Editing a minibinder against a Chlamydia phosphoesterase domain protein

The target was a calcineurin-like phosphoesterase domain-containing protein from Chlamydia, or possibly one domain of it: MYNKPSQAHRIIHISDVHFCVFPKNPLTCFNKRFKGALRQVFGGVTFQSSTIAKRFPDLAVQLQADSICITGDFSLTALDAEFLLAQDFVNTLAQNASVYVLPGNHDVYTQQALNQQTFYHYFPNVQLQNEQISFNKLIDHWWLVLLDCSCLNGWFSANGMIKSSQISVLENFILSLPPKENIIIANHYPLLPTKDPSHDLINHLLLQHVLKKYPNVRLYLHGHNHQAAVYNFKDHAPNMILNSGSVSLPSNARFHIIDLYPQGYHVYTAAITNLLNTQEPLKISIEANLESW

The starting design was an 81-residue minibinder: MDENKENAKKILKYLKFKLKKKKNKTSKEAKAIKKILKKMIKLVKKFLKGKIPIEEVAKKLVELLGELREVIKNGKKLNDD

This is the structural model for those sequences.
């Protein structure tokens, strides 16, 4: 029974939808996008982004989502056509929930996309503070912090980077809050190092060190590594790290449901069991049910 | 440094990598794929030598991407049934 409990604020956390459009303008592809296009042609990986765009909004309504947090990689190659599809998806979700977005490495795929802040052209409602951080009050005693750690990558890496100045702004915000205020950090990139350093968050140890000082940092939400995972640390900050993987990738097709209460939270990992059936409403099963605090 | 030349060098490196992965494949599909990849490599080399402008190499590369997509789509269709 996955009905939203009374008094809960329900967050749905998805990531890495990857709207994909085959390029039509030759000049836009004479860069890193050519790699993306060629991988798309050869790839057996098929992001079901159109099915997610068409069917996920109804699922979010059925789940009674109050907020939806999408932790980056809306596009595959940061093409305008990809962002238009992503914008339409977010606008549809926004009819019934507050939607929080941040960019991933594929959303800043080229120097032009980074320099022009193309992501924020399509998502202009993000309220950025200094150092590309957004602070959002969800309900009493719960804050959602969106970190933009995107940076330009070469053709063979997908790192994010958190700068010392961003960490300082984040820490000053945490210190400005009474200790009873609870904090959720959202980023595209993992907090912990992986087996593939080319996909890690550069300076993650500095971020980890700061977050560990503050017991009221409860959750760290991310994507990037297309395999969903939950790390439960109980007494450490953050209490849990939630990787939603890719909601549109059939081999993963997972997302998190997070119910916030005045004195605790519940986390569910949901798997979409029929993602490849484009003619029926999405069906889910709950694979994990984690309570903390 | 010319950004278009740097992009062309990276495209060339990636194309050679993909061609190398197909080196020992002999199927009809693999032969068609290798032929298209070799055409792409030749085009990028012509651009790097200054023999064709950026607009021409970019246009022809996208046309060849389309051809490659059809070869792979038809090969999958044949294998599926």
């Amino acid at each position: 029974m996955y009905n939203k409990p009374s008094q809960a604020h329900r967050i749905i956390h998805i990531s890495d939808v990857h709207f994909c459009v085959f390029p039509k303008n030759p000049l836009t592809c004479f860069n890193k996008r050519f790699k993306g296009a060629l991988r798309q042609v050869f790839g057996g990986v098929t992001f079901q982004s159109s099915t997610i765009a068409k069917r996920f909004p109804d699922l979010a309504v059925q789940l009674q989502a109050d907020s939806i947090c999408i932790t980056g990689d809306f596009s595959l190659t940061a093409l305008d056509a990809e962002f238009l599809l992503a914008q339409d998806f977010v606008n549809t979700l926004a009819q019934n929930a507050s939607v929080y977005v941040l960019p991933g490495n594929h959303d800043v795929y080229t120097q032009q996309a980074l320099n022009q802040q193309t992501f924020y052209h399509y998502f202009p409602n993000v309220q950025l503070q200094n150092e590309q951080i957004s602070f959002n009050k969800l309900i009493d005693h719960w804050w959602l912090v969106l970190l933009d750690c995107s940076c330009l990558n070469g053709w063979f890496s997908a790192n994010g980077m958190i700068k010392s100045s961003q960490i300082s702004v984040l820490e000053n915000f945490i210190l400005s809050l009474p200790p009873k205020e609870n904090i959720i950090i959202a980023n595209h990139y993992p907090l912990l190092p992986t087996k593939d350093p080319s996909h890690d968050l550069i300076n993650h140890l500095l971020l980890q060190h700061v977050l560990k000082k503050y017991p009221n940092v409860r959750l760290y939400l991310h994507g990037h590594n297309h395999q969903a995972a939950v790390y439960n640390f109980k007494d450490h900050a953050p209490n849990m790290i939630l990787n939603s993987g890719s909601v549109s990738l059939p081999s993963n097709a997972r997302f998190h449901i997070i119910d916030l209460y005045p004195q605790g939270y519940h986390v569910y990992t949901a798997a979409i069991t029929n993602l490849l059936n484009t003619q029926e409403p999405l069906k889910i099963s709950i694979e994990a049910n984690l309570e903390s605090w | 440094m010319d950004e278009n030349k740097e992009n062309a060098k990276k495209i060339l490196k990636y194309l050679k990598f993909k061609l190398k992965k197909k080196k020992n494949k002999t199927s009809k599909e693999a032969k068609a794929i290798k032929k298209i990849l070799k055409k792409m490599i030749k085009l990028v080399k012509k651009f790097l030598k200054g023999k064709i402008p950026i607009e021409e190499v970019a246009k022809k590369l996208v046309e060849l991407l389309g051809e490659l997509r059809e070869v792979i789509k038809n090969g999958k269709k044949l294998n599926d049934d």

The target's site was largely hydrophobic. Its helices presented Pro26, Leu27, Phe34, Lys35, Leu38, Val41 and Phe42, and its loops included Phe22, Phe30, Trp155 and Phe156. The binder met it mainly through helices 1 and 3. All structures and outcomes here were computed, not measured. Each mutant was made from, and compared with, the current lead, initially the starting design.

The first mutant combined p.Asn7Phe in helix 1 with p.Glu55Pro in helix 3, and was predicted to be a far worse binder. Asn7 had hydrogen bonded to the backbone of target Phe30, while Glu55 only grazed target Leu27. No reliable complex emerged. Phenylalanine's side chain cannot make that bond and proline can distort a helix, so either edit could have been responsible.

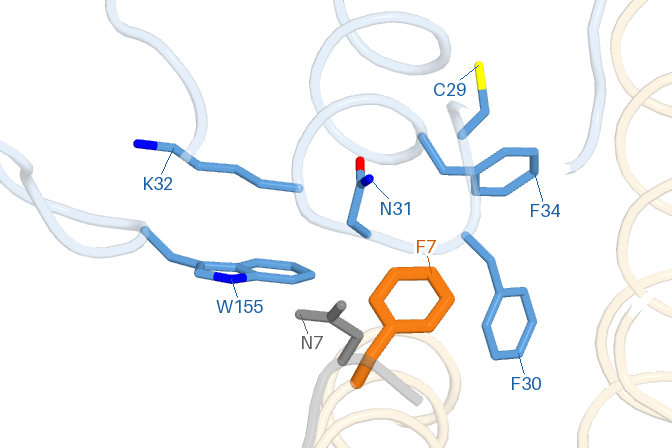
The p.Asn7Phe edit, with the old side chain gray, the new one orange, and target residues including Phe30, Asn31 and Trp155 blue. Here and below, any dashes link polar atoms that lie close in one sampled model; the text follows the consensus of the predictions, so the two can differ.

The binder with p.Tyr14Asp, in helix 1, underperformed the current lead in the prediction. Tyrosine had rested against target Lys35 and Leu38, which the shorter aspartate scarcely reached, so lost packing was a plausible cause.

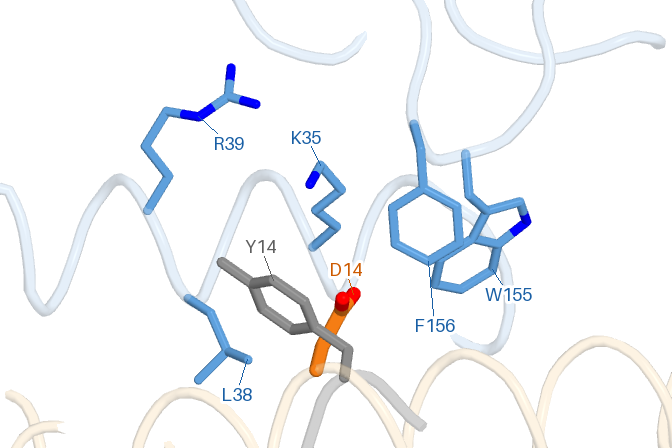
The p.Tyr14Asp edit with target Lys35, Leu38, Trp155 and Phe156.

Under p.Lys13Phe and p.Lys18Tyr, both in helix 1, predicted affinity went up. Phe13 packed against target Phe156, which lysine had only brushed, and Tyr18 kept the contact with target Phe42 while adding Leu38. Rings probably suited these nonpolar surfaces better than charged chains, though their separate contributions were unknown. Both edits were carried forward.

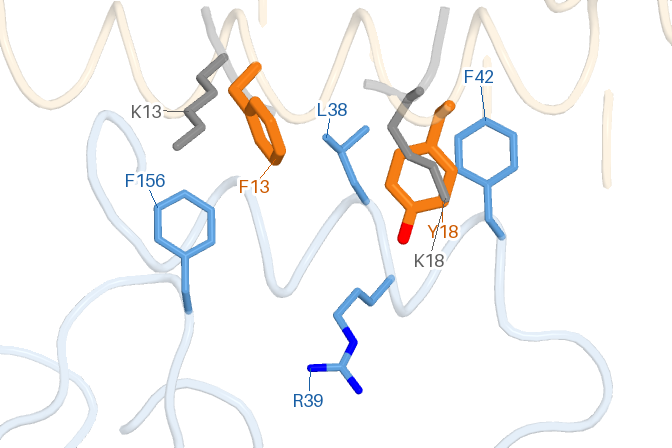
The p.Lys13Phe and p.Lys18Tyr edits with target Leu38, Phe42 and Phe156.

The mutant carrying p.Asn7Trp and p.Ala8Ile was modelled as a far worse binder. Both original residues had lain against target Phe30, with Asn7 also touching target Asn31 and Trp155. The mutant could not be placed with confidence, perhaps because of crowding or the loss of asparagine's hydrogen bond.

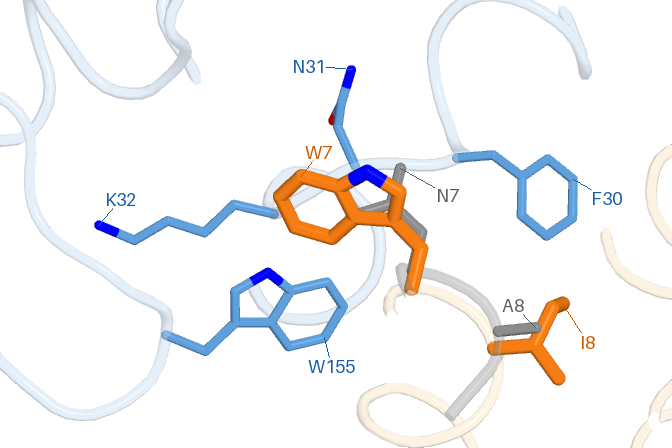
The p.Asn7Trp and p.Ala8Ile edits with target Phe30, Asn31 and Trp155.

The binder with p.Tyr18Gly was predicted to fall short of the current lead. Glycine gave up the ring's contacts with target Leu38 and Phe42. This suggested that Tyr18 provided useful packing, although glycine may also have loosened helix 1.

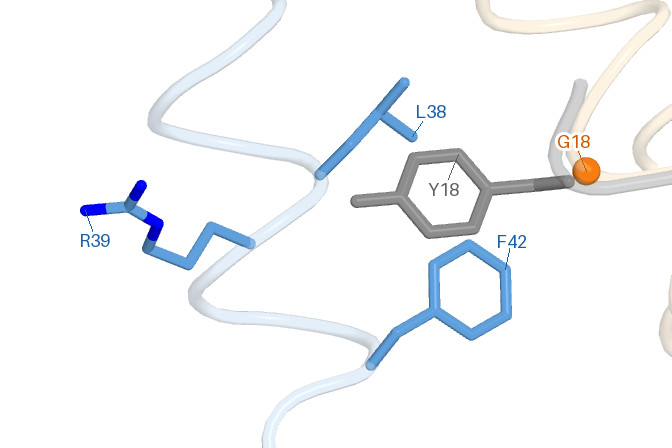
The p.Tyr18Gly edit with target Leu38, Arg39 and Phe42.

With p.Arg69Val and p.Lys76Ser in helix 3, computed affinity went down. Arginine's long chain had spanned target Phe22 and Val41, whereas valine reached only Phe22. Serine lost lysine's faint contact with target Gly44 and Val45. Shorter reach at either position may have mattered.

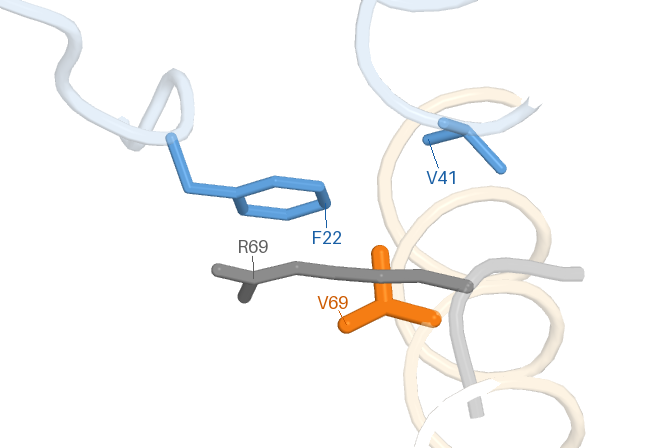
The p.Arg69Val edit with target Phe22 and Val41.

The p.Leu61Ile mutant, altered in helix 3, was predicted to be about as good a binder as the current lead. Leucine had touched target Phe30 and Phe34. Isoleucine kept only Phe34, which binder Leu15 now also met. A similarly sized hydrophobic residue seemed tolerable, but the edit was not kept.

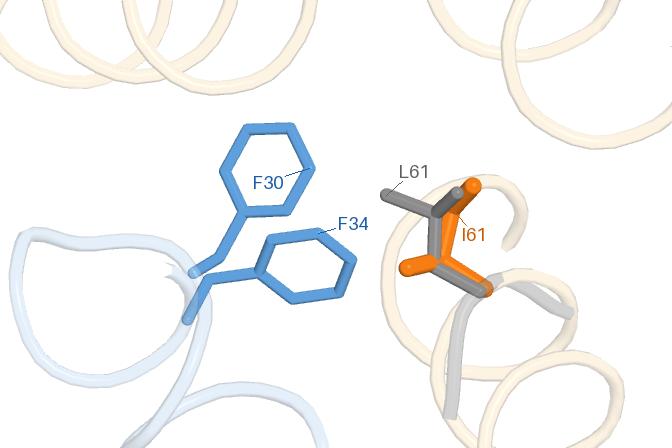
The p.Leu61Ile edit with target Phe30 and Phe34.

The binder with p.Tyr14Asp, now alongside Phe13 and Tyr18, underperformed the current lead in the model. In this lead, Tyr14 lay against target Lys35, Trp155 and Phe156 and hydrogen bonded to the Trp155 backbone. Aspartate formed a salt bridge with Lys35 and a hydrogen bond to Trp155, which apparently did not repay the lost packing here.

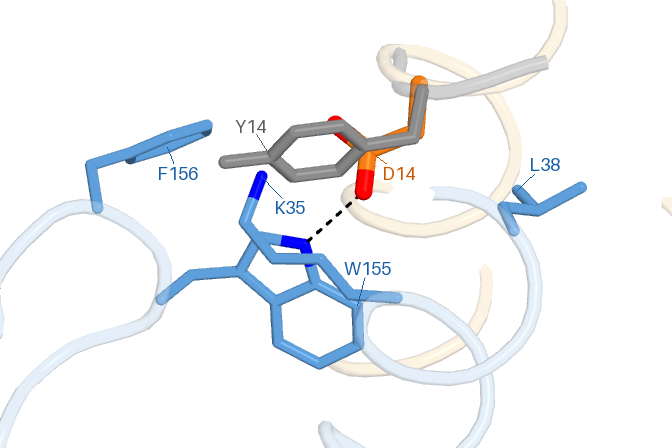
The p.Tyr14Asp edit with target Lys35, Leu38, Trp155 and Phe156.

Under p.Lys10Asn in helix 1, predicted affinity rose. Lysine had touched target Trp155 and Phe156, and asparagine retained only Trp155, so the contacts did not explain the gain. The edit joined the current lead.

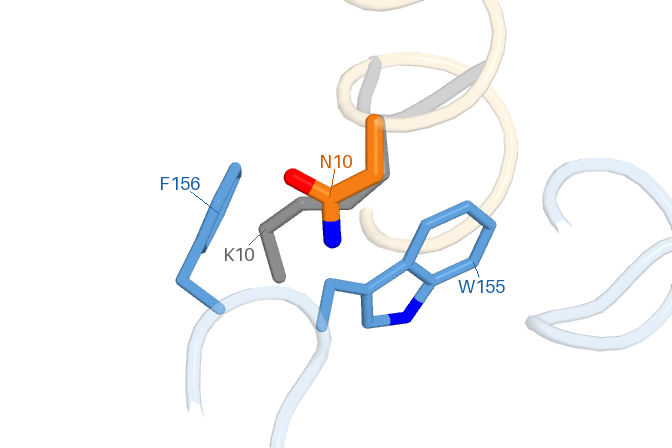
The p.Lys10Asn edit with target Trp155 and Phe156.

The mutant pairing p.Ala58Glu with p.Leu61Gln in helix 3 was computed to be a far worse binder. Ala58 had sat against target Pro26 and Phe30, and Leu61 against target Phe30 and Phe34. No dependable arrangement was found. Burying charged or polar groups on such a nonpolar patch was probably costly, since they shed water without gaining partners.

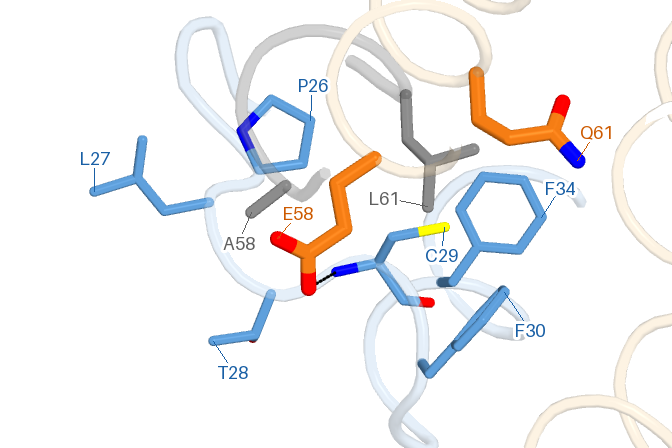
The p.Ala58Glu and p.Leu61Gln edits with target Pro26, Leu27, Phe30 and Phe34.

The binder with p.Ala58Trp was predicted to trail far behind the current lead. Tryptophan kept alanine's contacts with target Pro26 and Phe30 and added Leu27, but binder Leu65 lost target Val41. The large ring may have wedged helix 3 out of position. Touching more of the target locally did not ensure a better fit.

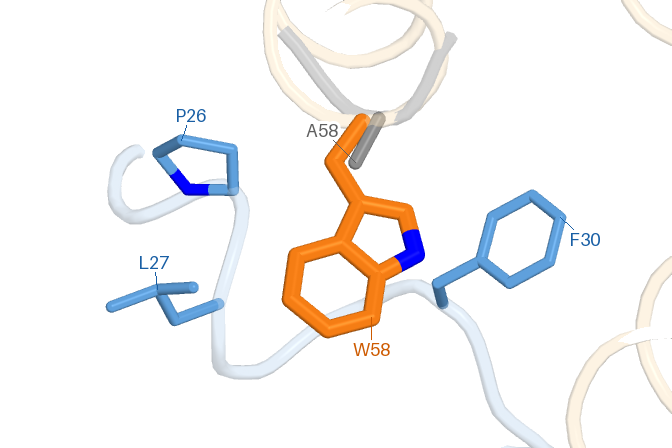
The p.Ala58Trp edit with target Pro26, Leu27 and Phe30.

With p.Asn7Gln and p.Leu61Ile, modelled affinity fell. The longer glutamine hydrogen bonded to target Trp155 in place of the Phe30 backbone. Ile61 again lost target Phe30, and binder Leu65 lost target Ala37 and Val41. Because p.Leu61Ile alone had been roughly neutral in an earlier lead, glutamine was the likelier cause.

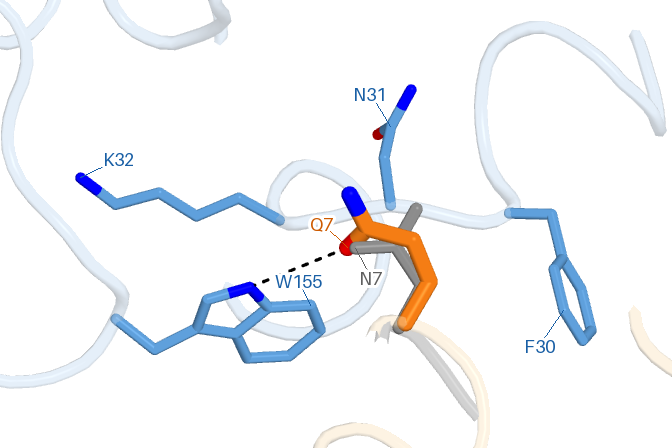
The p.Asn7Gln edit with target Phe30, Asn31 and Trp155.

The p.Val62Leu mutant, altered in helix 3, was predicted to be a better binder than the current lead. Valine had touched target Lys24 and Pro26, and leucine extended to Pro23 as well. Its extra length probably covered that loop more fully, and the edit was retained.

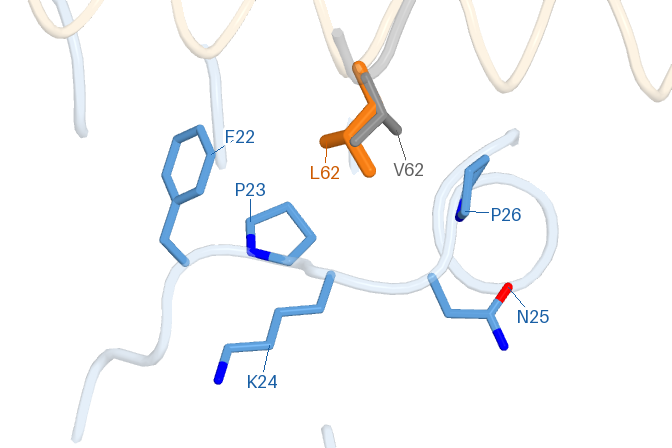
The p.Val62Leu edit with target Pro23, Lys24 and Pro26.

The binder with p.Tyr14Trp and p.Glu55Arg greatly underperformed the current lead in the prediction. Tyr14 had fitted against target Lys35, Trp155 and Phe156, while Glu55 hardly met target Leu27. The mutant's placement was too uncertain to read contacts from. The larger ring, the charge reversal or both could have been at fault.

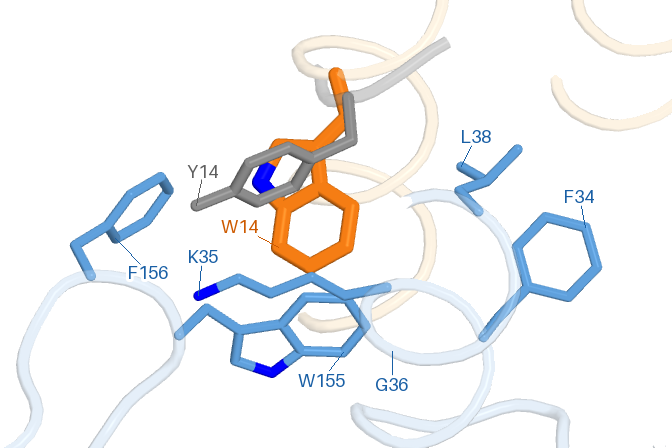
The p.Tyr14Trp edit, laid onto the earlier design's pose, with target Lys35, Trp155 and Phe156.

Under p.Ile11Lys in helix 1 and p.Val57Phe in helix 3, expected affinity dropped sharply. Ile11 had nestled among target Phe30, Phe34 and Trp155, and Val57 had also met Phe30. No convincing complex formed in the model, plausibly because of a buried charge, added bulk or both.

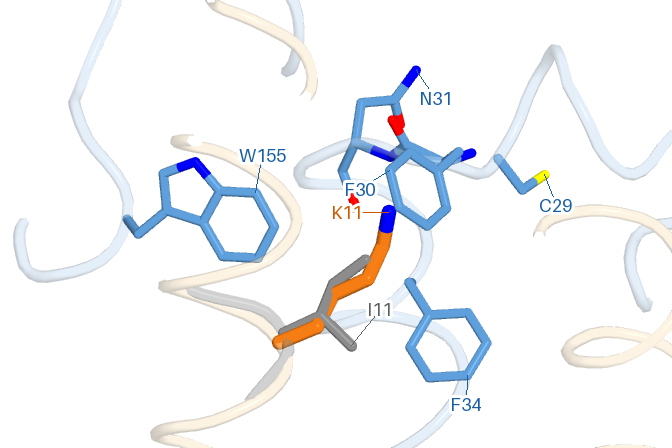
The p.Ile11Lys edit, laid onto the earlier design's pose, with target Phe30, Phe34 and Trp155.

The mutant with p.Lys9Ala and p.Tyr14Asp in helix 1 was predicted to bind about as well as the current lead. Neither residue at position 9 made lasting contact with the target. Asp14 again replaced the ring's contacts with a salt bridge to target Lys35 and a hydrogen bond to Trp155, but now also packed against Trp155. That packing, the alanine or the changed lead might explain why aspartate was tolerated this time. Neither edit was kept.

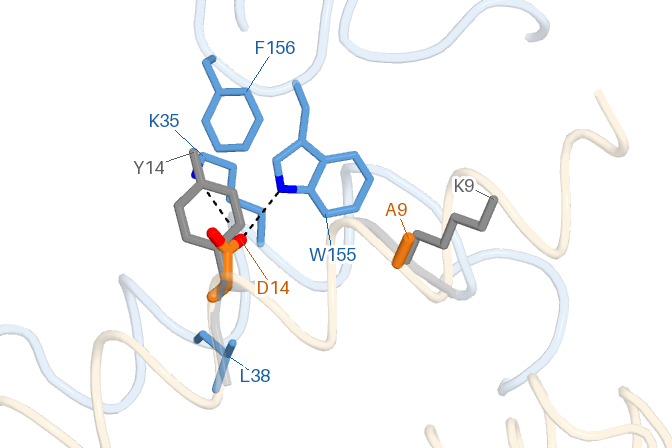
The p.Lys9Ala and p.Tyr14Asp edits with target Lys35, Trp155 and Phe156.

The binder with p.Tyr14His and, in helix 3, p.Ile72Leu roughly matched the current lead in predicted binding. Histidine preserved the contacts with target Lys35 and Phe156 but lost Trp155, while leucine covered target Val41 and Phe42 as isoleucine had. Similar chemistry seemingly sufficed, and the lead stayed unchanged.

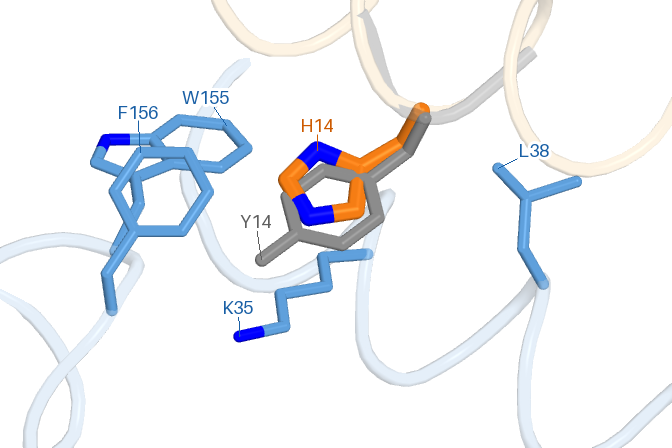
The p.Tyr14His edit with target Lys35, Trp155 and Phe156.

The best design overall carried p.Lys10Asn, p.Lys13Phe, p.Lys18Tyr and p.Val62Leu. It had a confidently modelled interface and was predicted to bind far better than the starting design.

Its sequence was: MDENKENAKNILFYLKFYLKKKKNKTSKEAKAIKKILKKMIKLVKKFLKGKIPIEEVAKKLLELLGELREVIKNGKKLNDD

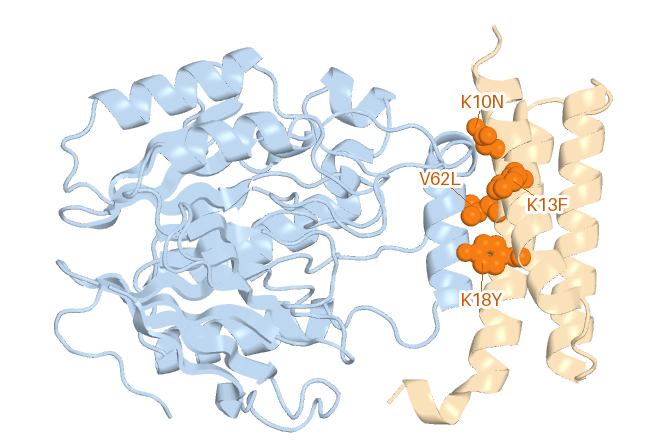
The final complex, with the target pale blue, the binder pale orange, and side chains that differ from the start as orange spheres.

For this target, the predictions favored a closely fitted hydrophobic face with a few well-placed polar groups. On binder helix 1, they favored Asn7 for its hydrogen bond to the target Phe30 backbone, Ile11 among the target's rings, and aromatic residues at 13 and 18 to cover target Phe156, Leu38 and Phe42. Asparagine was preferred to lysine at 10, for unclear reasons. Nothing tried at 14 beat tyrosine, though histidine and aspartate were each tolerated in one paired mutant.

On helix 3, the predictions favored a small alanine at 58, leucine or isoleucine at 61, and leucine at 62 to reach target Pro23. Binder Leu65, Leu68, the long Arg69 and an aliphatic residue at 72 completed that face. The changes to avoid were bulk at 58, glycine at 18 and aspartate alone at 14. Less certainly, because the evidence came from paired edits, the predictions also argued against replacing Asn7, enlarging 8 or 57, shortening 69, and putting charged or polar side chains at 11, 58 or 61, around target Phe30 and Phe34.